Reading a nanobody interface on a bacterial DNA methyltransferase

The surface this nanobody covers, on a bacterial methylated-DNA–[protein]-cysteine S-methyltransferase, combines an acidic loop with helices bearing hydrophobic side chains. Nothing here is measured: the structures and the effects on binding all come from computation.

Target: MFNIGGCSFPGVSRELPVSENYRKIWEVVRRIPPGKVATYGQVARLAGLGGQARMAGYALHAAPEEIGIPWHRVINARGQISLPRENGQYDLQKTLLEAEGIVFRNETVDLQRYRWRPEQENN

Starting binder: QVQLVESGGGLVQPRGSLRLSCAASGFIIEYYLVSWYRQAPGKEREMVSTIVPDVDKKNYSDSVKGRFTISRDNAKNTVYLHMNSLKPEDTAVYYCNANSLKSNPWGQGTQVTVSS

Predicted structure:
Amino acid sequence: MFNIGGCSFPGVSRELPVSENYRKIWEVVRRIPPGKVATYGQVARLAGLGGQARMAGYALHAAPEEIGIPWHRVINARGQISLPRENGQYDLQKTLLEAEGIVFRNETVDLQRYRWRPEQENN
Amino acid sequence: QVQLVESGGGLVQPRGSLRLSCAASGFIIEYYLVSWYRQAPGKEREMVSTIVPDVDKKNYSDSVKGRFTISRDNAKNTVYLHMNSLKPEDTAVYYCNANSLKSNPWGQGTQVTVSS
């Protein structure tokens, strides 16, 4: 059971449901084009949740299948896949990124080359 | 309840053609890595072809390149394997697999038999 939401702040109703924050993250992730990547921190910041990179990771895991977001295009700030190798999820993400033309070198993606830059979004 | 259902297998003469279908329910196949595998008696299951989500990137094993074509029809939530120039060596049970972070369902398989 994952419970990261539901906190209330004095003087302001902070009862944004976990699903509302997740929806913001999903909307950002949906914009990442094929052949590009974003980091968890970048996704959180673009979703208005700066400083909450771990929440971006949780939201990707929680995405309903019918939404079909491109979760595979999100990697960590070192340019690496964070998913475990033992359950096949690392290899799945790597396969999907490689199919989009992303090249790994020593298990690392060159973020300078491949990072999504939405301010220059024209595709 | 996610499910894949293969169809279209059968008995065919050499140099014949078949179209296999892999219909998805309970999820949107467009967002999954979809693969066809095959397994002949006494052999290990081998990858035949893949189609990736979102982009039209397709891969084929060397044994089927130029003869088989994978395609996706998002409106029908279905992936196809168009098999041409069939050879006896293509005789196998063909399986569809869809893979994502959430699930990795397999179909139950459809038999393709290429007579000699």
């Amino acid at each position: 059971m994952f419970n990261i939401g539901g906190c209330s702040f004095p003087g302001v109703s902070r009862e944004l449901p976990v699903s509302e924050n997740y929806r913001k993250i999903w909307e950002v992730v949906r914009r990442i084009p094929p052949g590009k990547v974003a980091t968890y921190g970048q996704v959180a910041r673009l979703a208005g949740l700066g400083g909450q990179a771990r929440m971006a990771g949780y939201a990707l895991h929680a995405a309903p299948e019918e939404i079909g977001i491109p979760w595979h295009r999100v990697i960590n700030a070192r340019g690496q896949i964070s998913l475990p190798r033992e359950n096949g999820q690392y290899d799945l993400q790597k396969t999907l990124l490689e199919a989009e033309g992303i090249v790994f070198r020593n298990e690392t993606v060159d973020l300078q080359r491949y990072r999504w830059r939405p301010e220059q979004e024209n595709n | 309840q996610v499910q894949l259902v293969e169809s279209g297998g059968g008995l065919v003469q050499p140099r014949g053609s078949l179209r296999l279908s892999c219909a998805a329910s309970g999820f949107i196949i467009e967002y999954y890595l979809v693969s066809w595998y095959r397994q002949a008696p006494g052999k290990e299951r081998e990858m035949v072809s893949t189609i990736v989500p979102d982009v039209d990137k397709k891969n084929y094993s060397d044994s089927v390149k130029g003869r088989f074509t994978i395609s996706r029809d998002n409106a029908k939530n279905t992936v196809y394997l168009h098999m041409n120039s069939l050879k006896p060596e293509d005789t196998a049970v063909y399986y569809c697999n869809a893979n994502s972070l959430k699930s990795n369902p397999w179909g139950q398989g459809t038999q393709v038999t290429v007579s000699s």

Numbering runs sequentially along each chain, without an antibody scheme. At the start, the binder's CDR1 lies along the target loop around E65 and reaches L92 and L96. CDR2 meets target R73 and the helix around A99, while CDR3 reaches target H61, W71 and Q89. Every mutation is in the binder, and each mutant is compared with its parent, the best design so far.

1. The V52T mutant's affinity probably rises above the parent's. Valine in CDR2 touches target A99; threonine, similarly branched but bearing a hydroxyl, keeps that contact and adds L96. Binder L101 also picks up target L60 and H61, and trades packing against Q89 for a backbone hydrogen bond to it. The gain may therefore reflect a small resettling of the interface. T52 is carried forward.

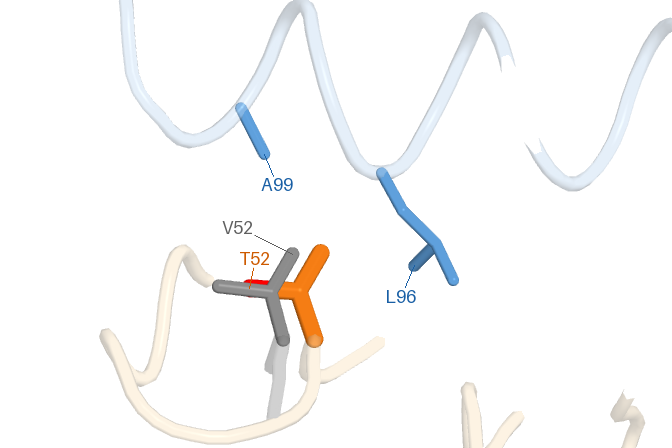
V52T beside target L96 and A99, with the old side chain gray, the new one orange and target residues blue, as in every close-up. In every panel, a dashed line is a polar contact in that particular model; the description keeps to bonds found in a majority of the models.

2. Introduce S100G and what you get is a steep decline in predicted binding. This CDR3 serine only grazes target W71 and L92, yet with glycine no reliable pose emerges. Such light contacts explain little; glycine's flexibility may unsettle the loop.

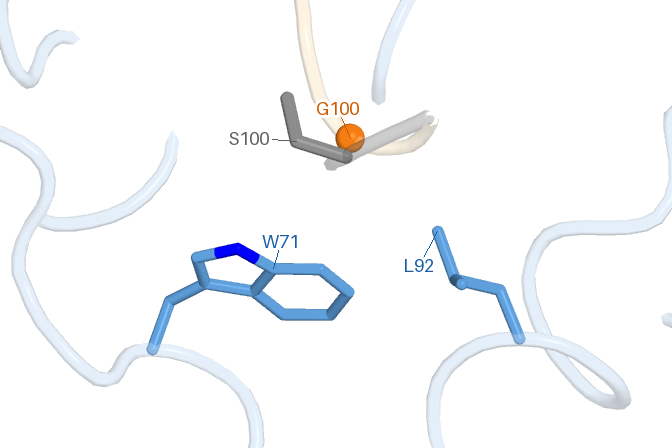
S100G with target W71 and L92.

3. With V55I and S100G together, modelled affinity decreases sharply. V55 in CDR2 rests against target P34, A99 and E100, and S100 brushes W71 and L92, but the mutant cannot be placed with confidence. Since S100G alone does the same, we learn nothing separate about the larger isoleucine.

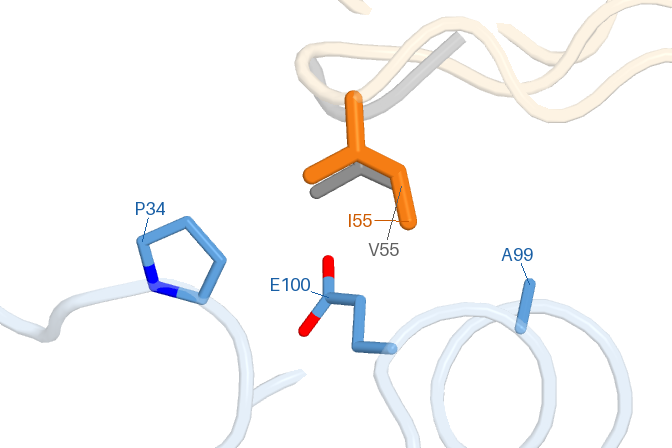
V55I with target P34, A99 and E100.

4. For N99R, the predicted effect on binding is neutral. Arginine in CDR3 keeps asparagine's contact with target L92 and reaches the backbone of N87 and G88 with hydrogen bonds. Meanwhile, binder L101 loses target L60 and binder K102 loses E65. Gains and losses plausibly cancel, and the parent stays.

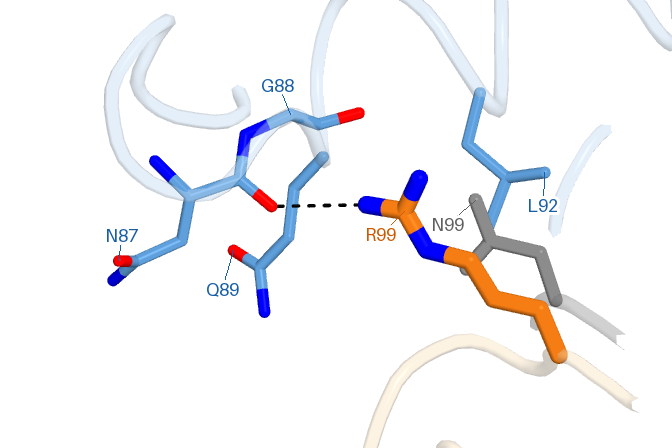
N99R with target N87, G88, Q89 and L92.

5. The affinity of the I28E, K57F mutant probably sinks below the parent's. I28 in CDR1 lies against target E66 and I67, whereas glutamate finds no lasting partner, perhaps because the acidic loop repels it. F57 retains lysine's contact with target A99. The pose shifts, making some new contacts but breaking the hydrogen bond from binder Y32 to target E65. Neither mutation can be blamed individually.

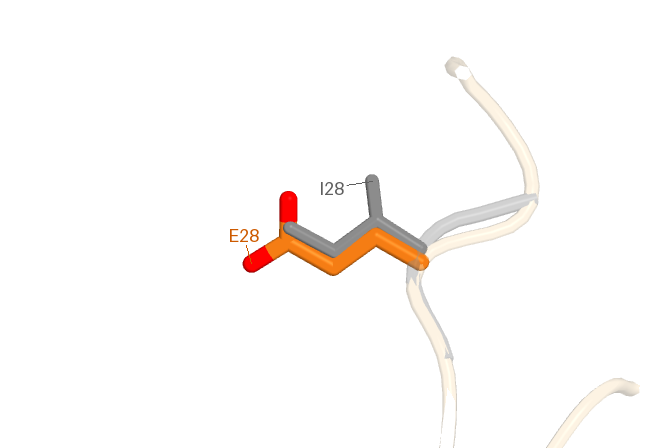
I28E, with the old binder laid onto the new pose and no target residue near enough to draw.

6. Introducing K57P brings a large drop in predicted binding. Lysine contacts target A99, and the proline mutant has no dependable pose. Phenylalanine kept that contact, so the likelier problem is proline's constraint on the CDR2 backbone.

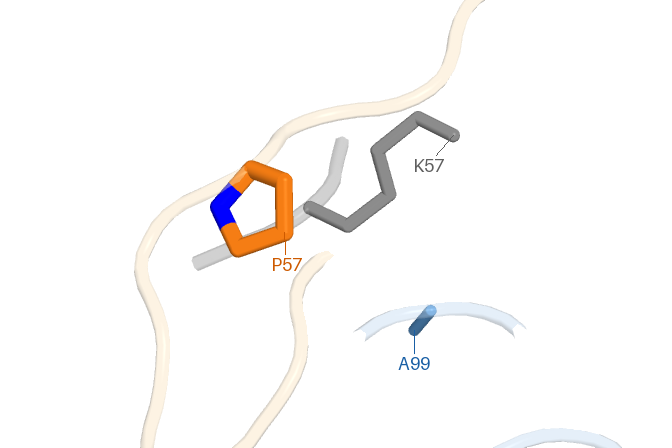
K57P with target A99.

7. With F27H, computed affinity increases. Phenylalanine in CDR1 leans on target E65, while histidine only skims E65 and E66. Elsewhere, binder S100 gains a hydrogen bond to E65, Y31 reaches target E66, and L101 exchanges target L60 and H61 for packing against Q89. A smaller, polar ring may suit this acidic edge, though its own contacts do not explain the gain. H27 joins T52 in the parent.

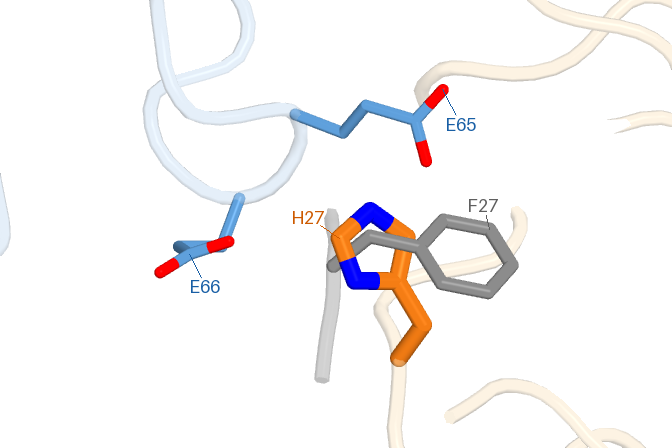
F27H with target E65 and E66.

8. The expected effect of D56G on binding is unfavorable. Neither aspartate nor glycine makes a stable target contact, but neighboring V55 loses target E100. Aspartate may help hold CDR2 in shape.

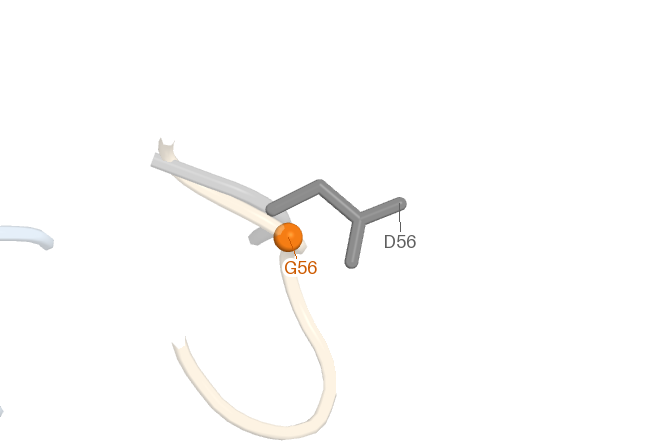
D56G, with no target residue near enough to draw.

9. The S103Y mutant's affinity probably stays level with the parent's. Serine and tyrosine alike just brush target E65. Binder I28, Y31 and Y32 gain contacts with that glutamate as S100 and K102 lose theirs, so the extra bulk seems only to redistribute interactions. The parent is kept.

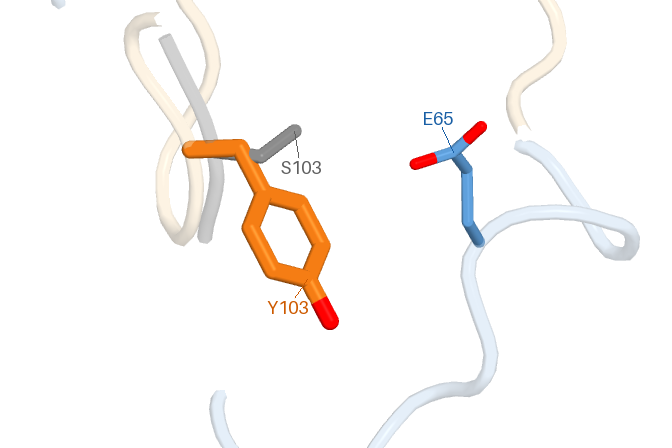
S103Y with target E65.

10. Make Y31E and predicted binding falls a long way. The CDR1 tyrosine lies across target E66 and G68; glutamate keeps only a faint touch on G68. Losing the broad ring and adding negative charge beside an acidic loop probably both hurt.

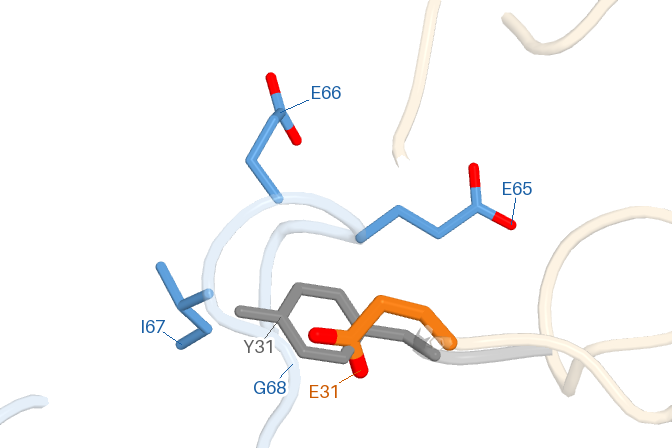
Y31E with target E65, E66, I67 and G68.

11. With L33P, modelled affinity decreases greatly. Leucine makes a hydrophobic contact with target L92, and with proline no trustworthy complex forms. Proline is shorter and lacks a backbone NH, so it may disrupt both that contact and the end of CDR1.

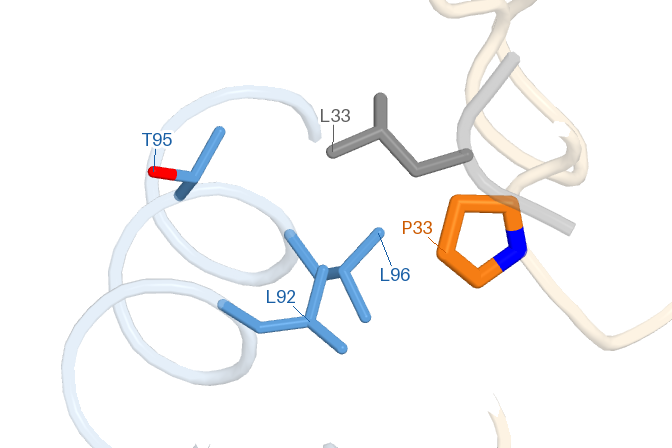
L33P with target L92, T95 and L96.

12. For I28W, the predicted effect is unfavorable for binding. Isoleucine touches target E66 only lightly in this parent, but tryptophan holds no contact at all, and binder Y31 loses E66 too. As glutamate also failed to engage here, a compact hydrophobic side chain seems the better fit.

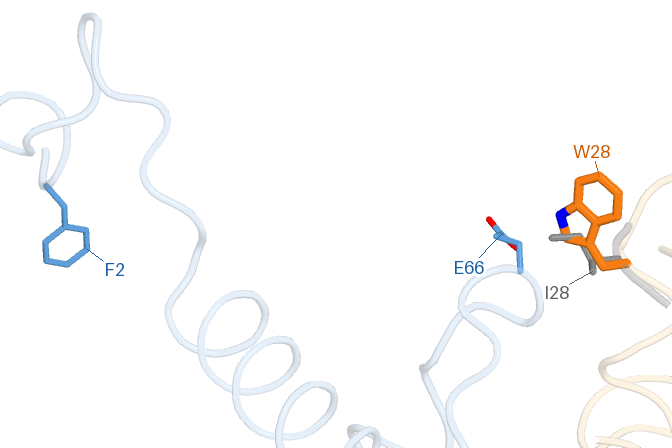
I28W with target F2 and E66.

13. The affinity of the Y32H, D54S mutant probably rises above the parent's. Y32 hydrogen bonds to target E65, which H32 merely grazes. D54 forms a salt bridge with target R73 but sits near the like-charged E100; serine hydrogen bonds to R73 without that repulsion. Binder I28 gains a backbone-to-backbone hydrogen bond with target E65 and settles against I67 and G68, although Y31 loses target E66, V55 loses P34, and S100 loses its bond to E65. Charge relief and a reseated CDR1 are both plausible causes, and cannot be separated. Both mutations are carried forward.

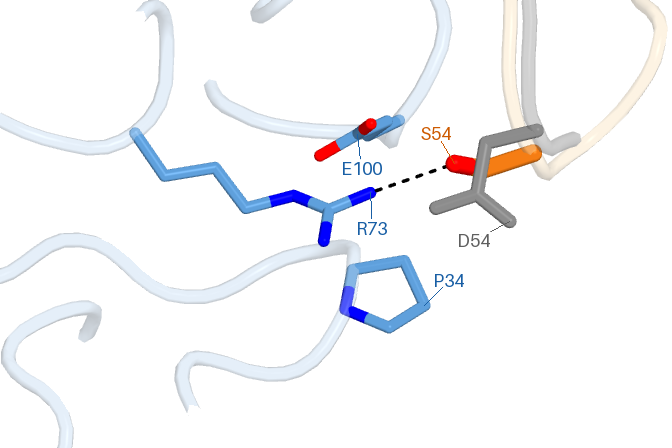
D54S with target P34, R73 and E100.

14. Introduce Y31F with L101I and the result is a severe decline in predicted binding. Y31 now covers target G68, I69 and P70, while L101 nestles among L60, H61, W71 and L83, its backbone bonded to Q89. The mutant adopts a different pose, with F31 disengaged and I101 scarcely reaching target E65 and W71. The missing hydroxyl, the altered branching, or both could be responsible.

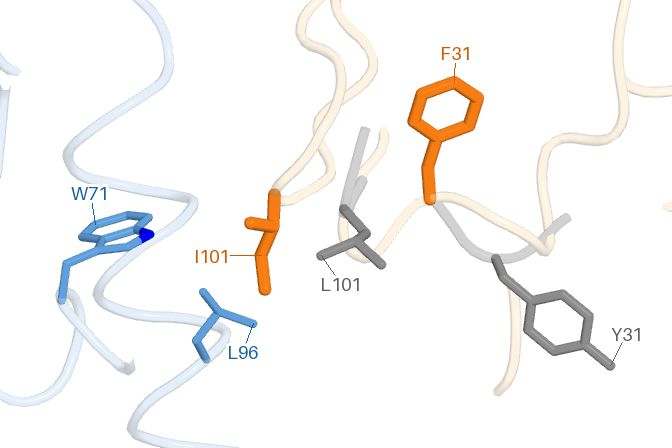
L101I and Y31F with target W71 and L96, the old binder laid onto the new pose.

15. With Y31P, computed affinity decreases sharply. Tyrosine's footprint on target G68, I69 and P70 gives way to proline contacts with I69, W71 and H72. Binder H27 and I28 lose their hydrogen bonds to target E65, suggesting that tyrosine helps align CDR1 with the loop.

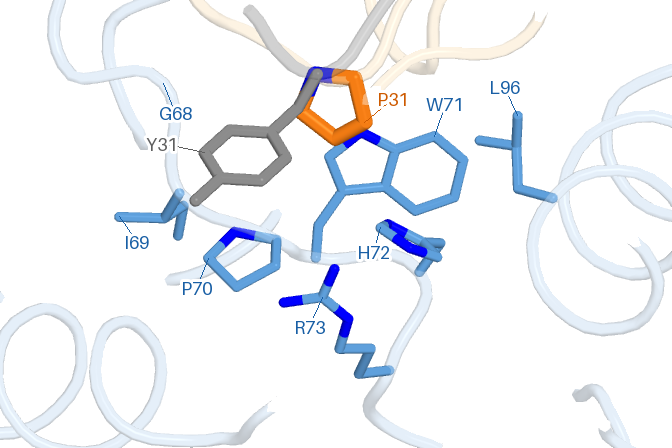
Y31P with target G68, I69, P70, W71, H72, R73 and L96.

16. On the current parent, S100G has a strongly unfavorable predicted effect. Serine here hydrogen bonds to target W71, whereas glycine only skims W71 and L92. New contacts appear around target E65 and E66, but binder H27 and I28 lose their bonds to E65. Since glycine also fared badly before the W71 bond existed, serine probably supports loop shape as well.

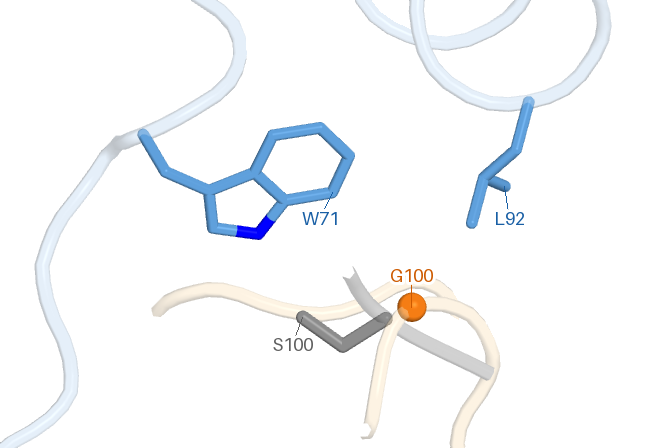
S100G in the current parent, with target W71 and L92.

The best design overall is mutant 13, carrying F27H, Y32H, V52T and D54S. It is predicted to bind far better than the start, with a confidently modelled interface.

Final binder: QVQLVESGGGLVQPRGSLRLSCAASGHIIEYHLVSWYRQAPGKEREMVSTITPSVDKKNYSDSVKGRFTISRDNAKNTVYLHMNSLKPEDTAVYYCNANSLKSNPWGQGTQVTVSS

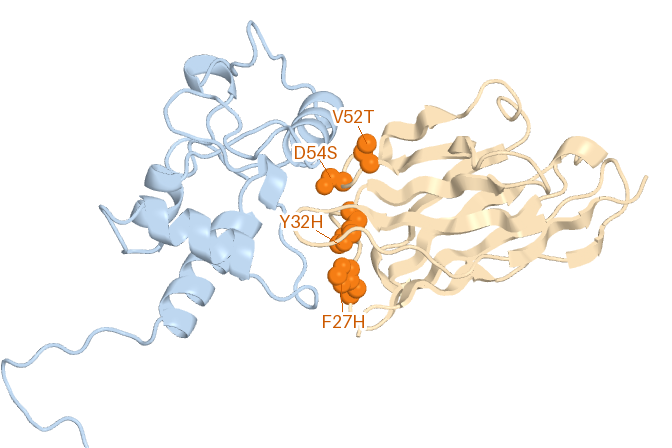
The final complex, with the target pale blue, the binder pale orange and side chains that differ from the start as orange spheres.

What does this target want? Along its E65–P70 loop, the predictions favor a polar ring at binder position 27, a compact hydrophobic residue at 28 and tyrosine at 31. Against target L92, L96 and A99, they favor leucine at 33 and threonine at 52, supported by P53, V55, K57 and N99. Between target R73 and E100, a neutral hydrogen-bonding residue at 54 looks suitable, though it was tested only alongside H32. In CDR3, they favor keeping S100 bonded to target W71, L101 in its largely hydrophobic pocket, and K102 bonded to the backbone of target H61 and A63. They argue against acidic residues facing the acidic loop, tryptophan at 28, proline at 31, 33 or 57, and glycine at 56 or 100.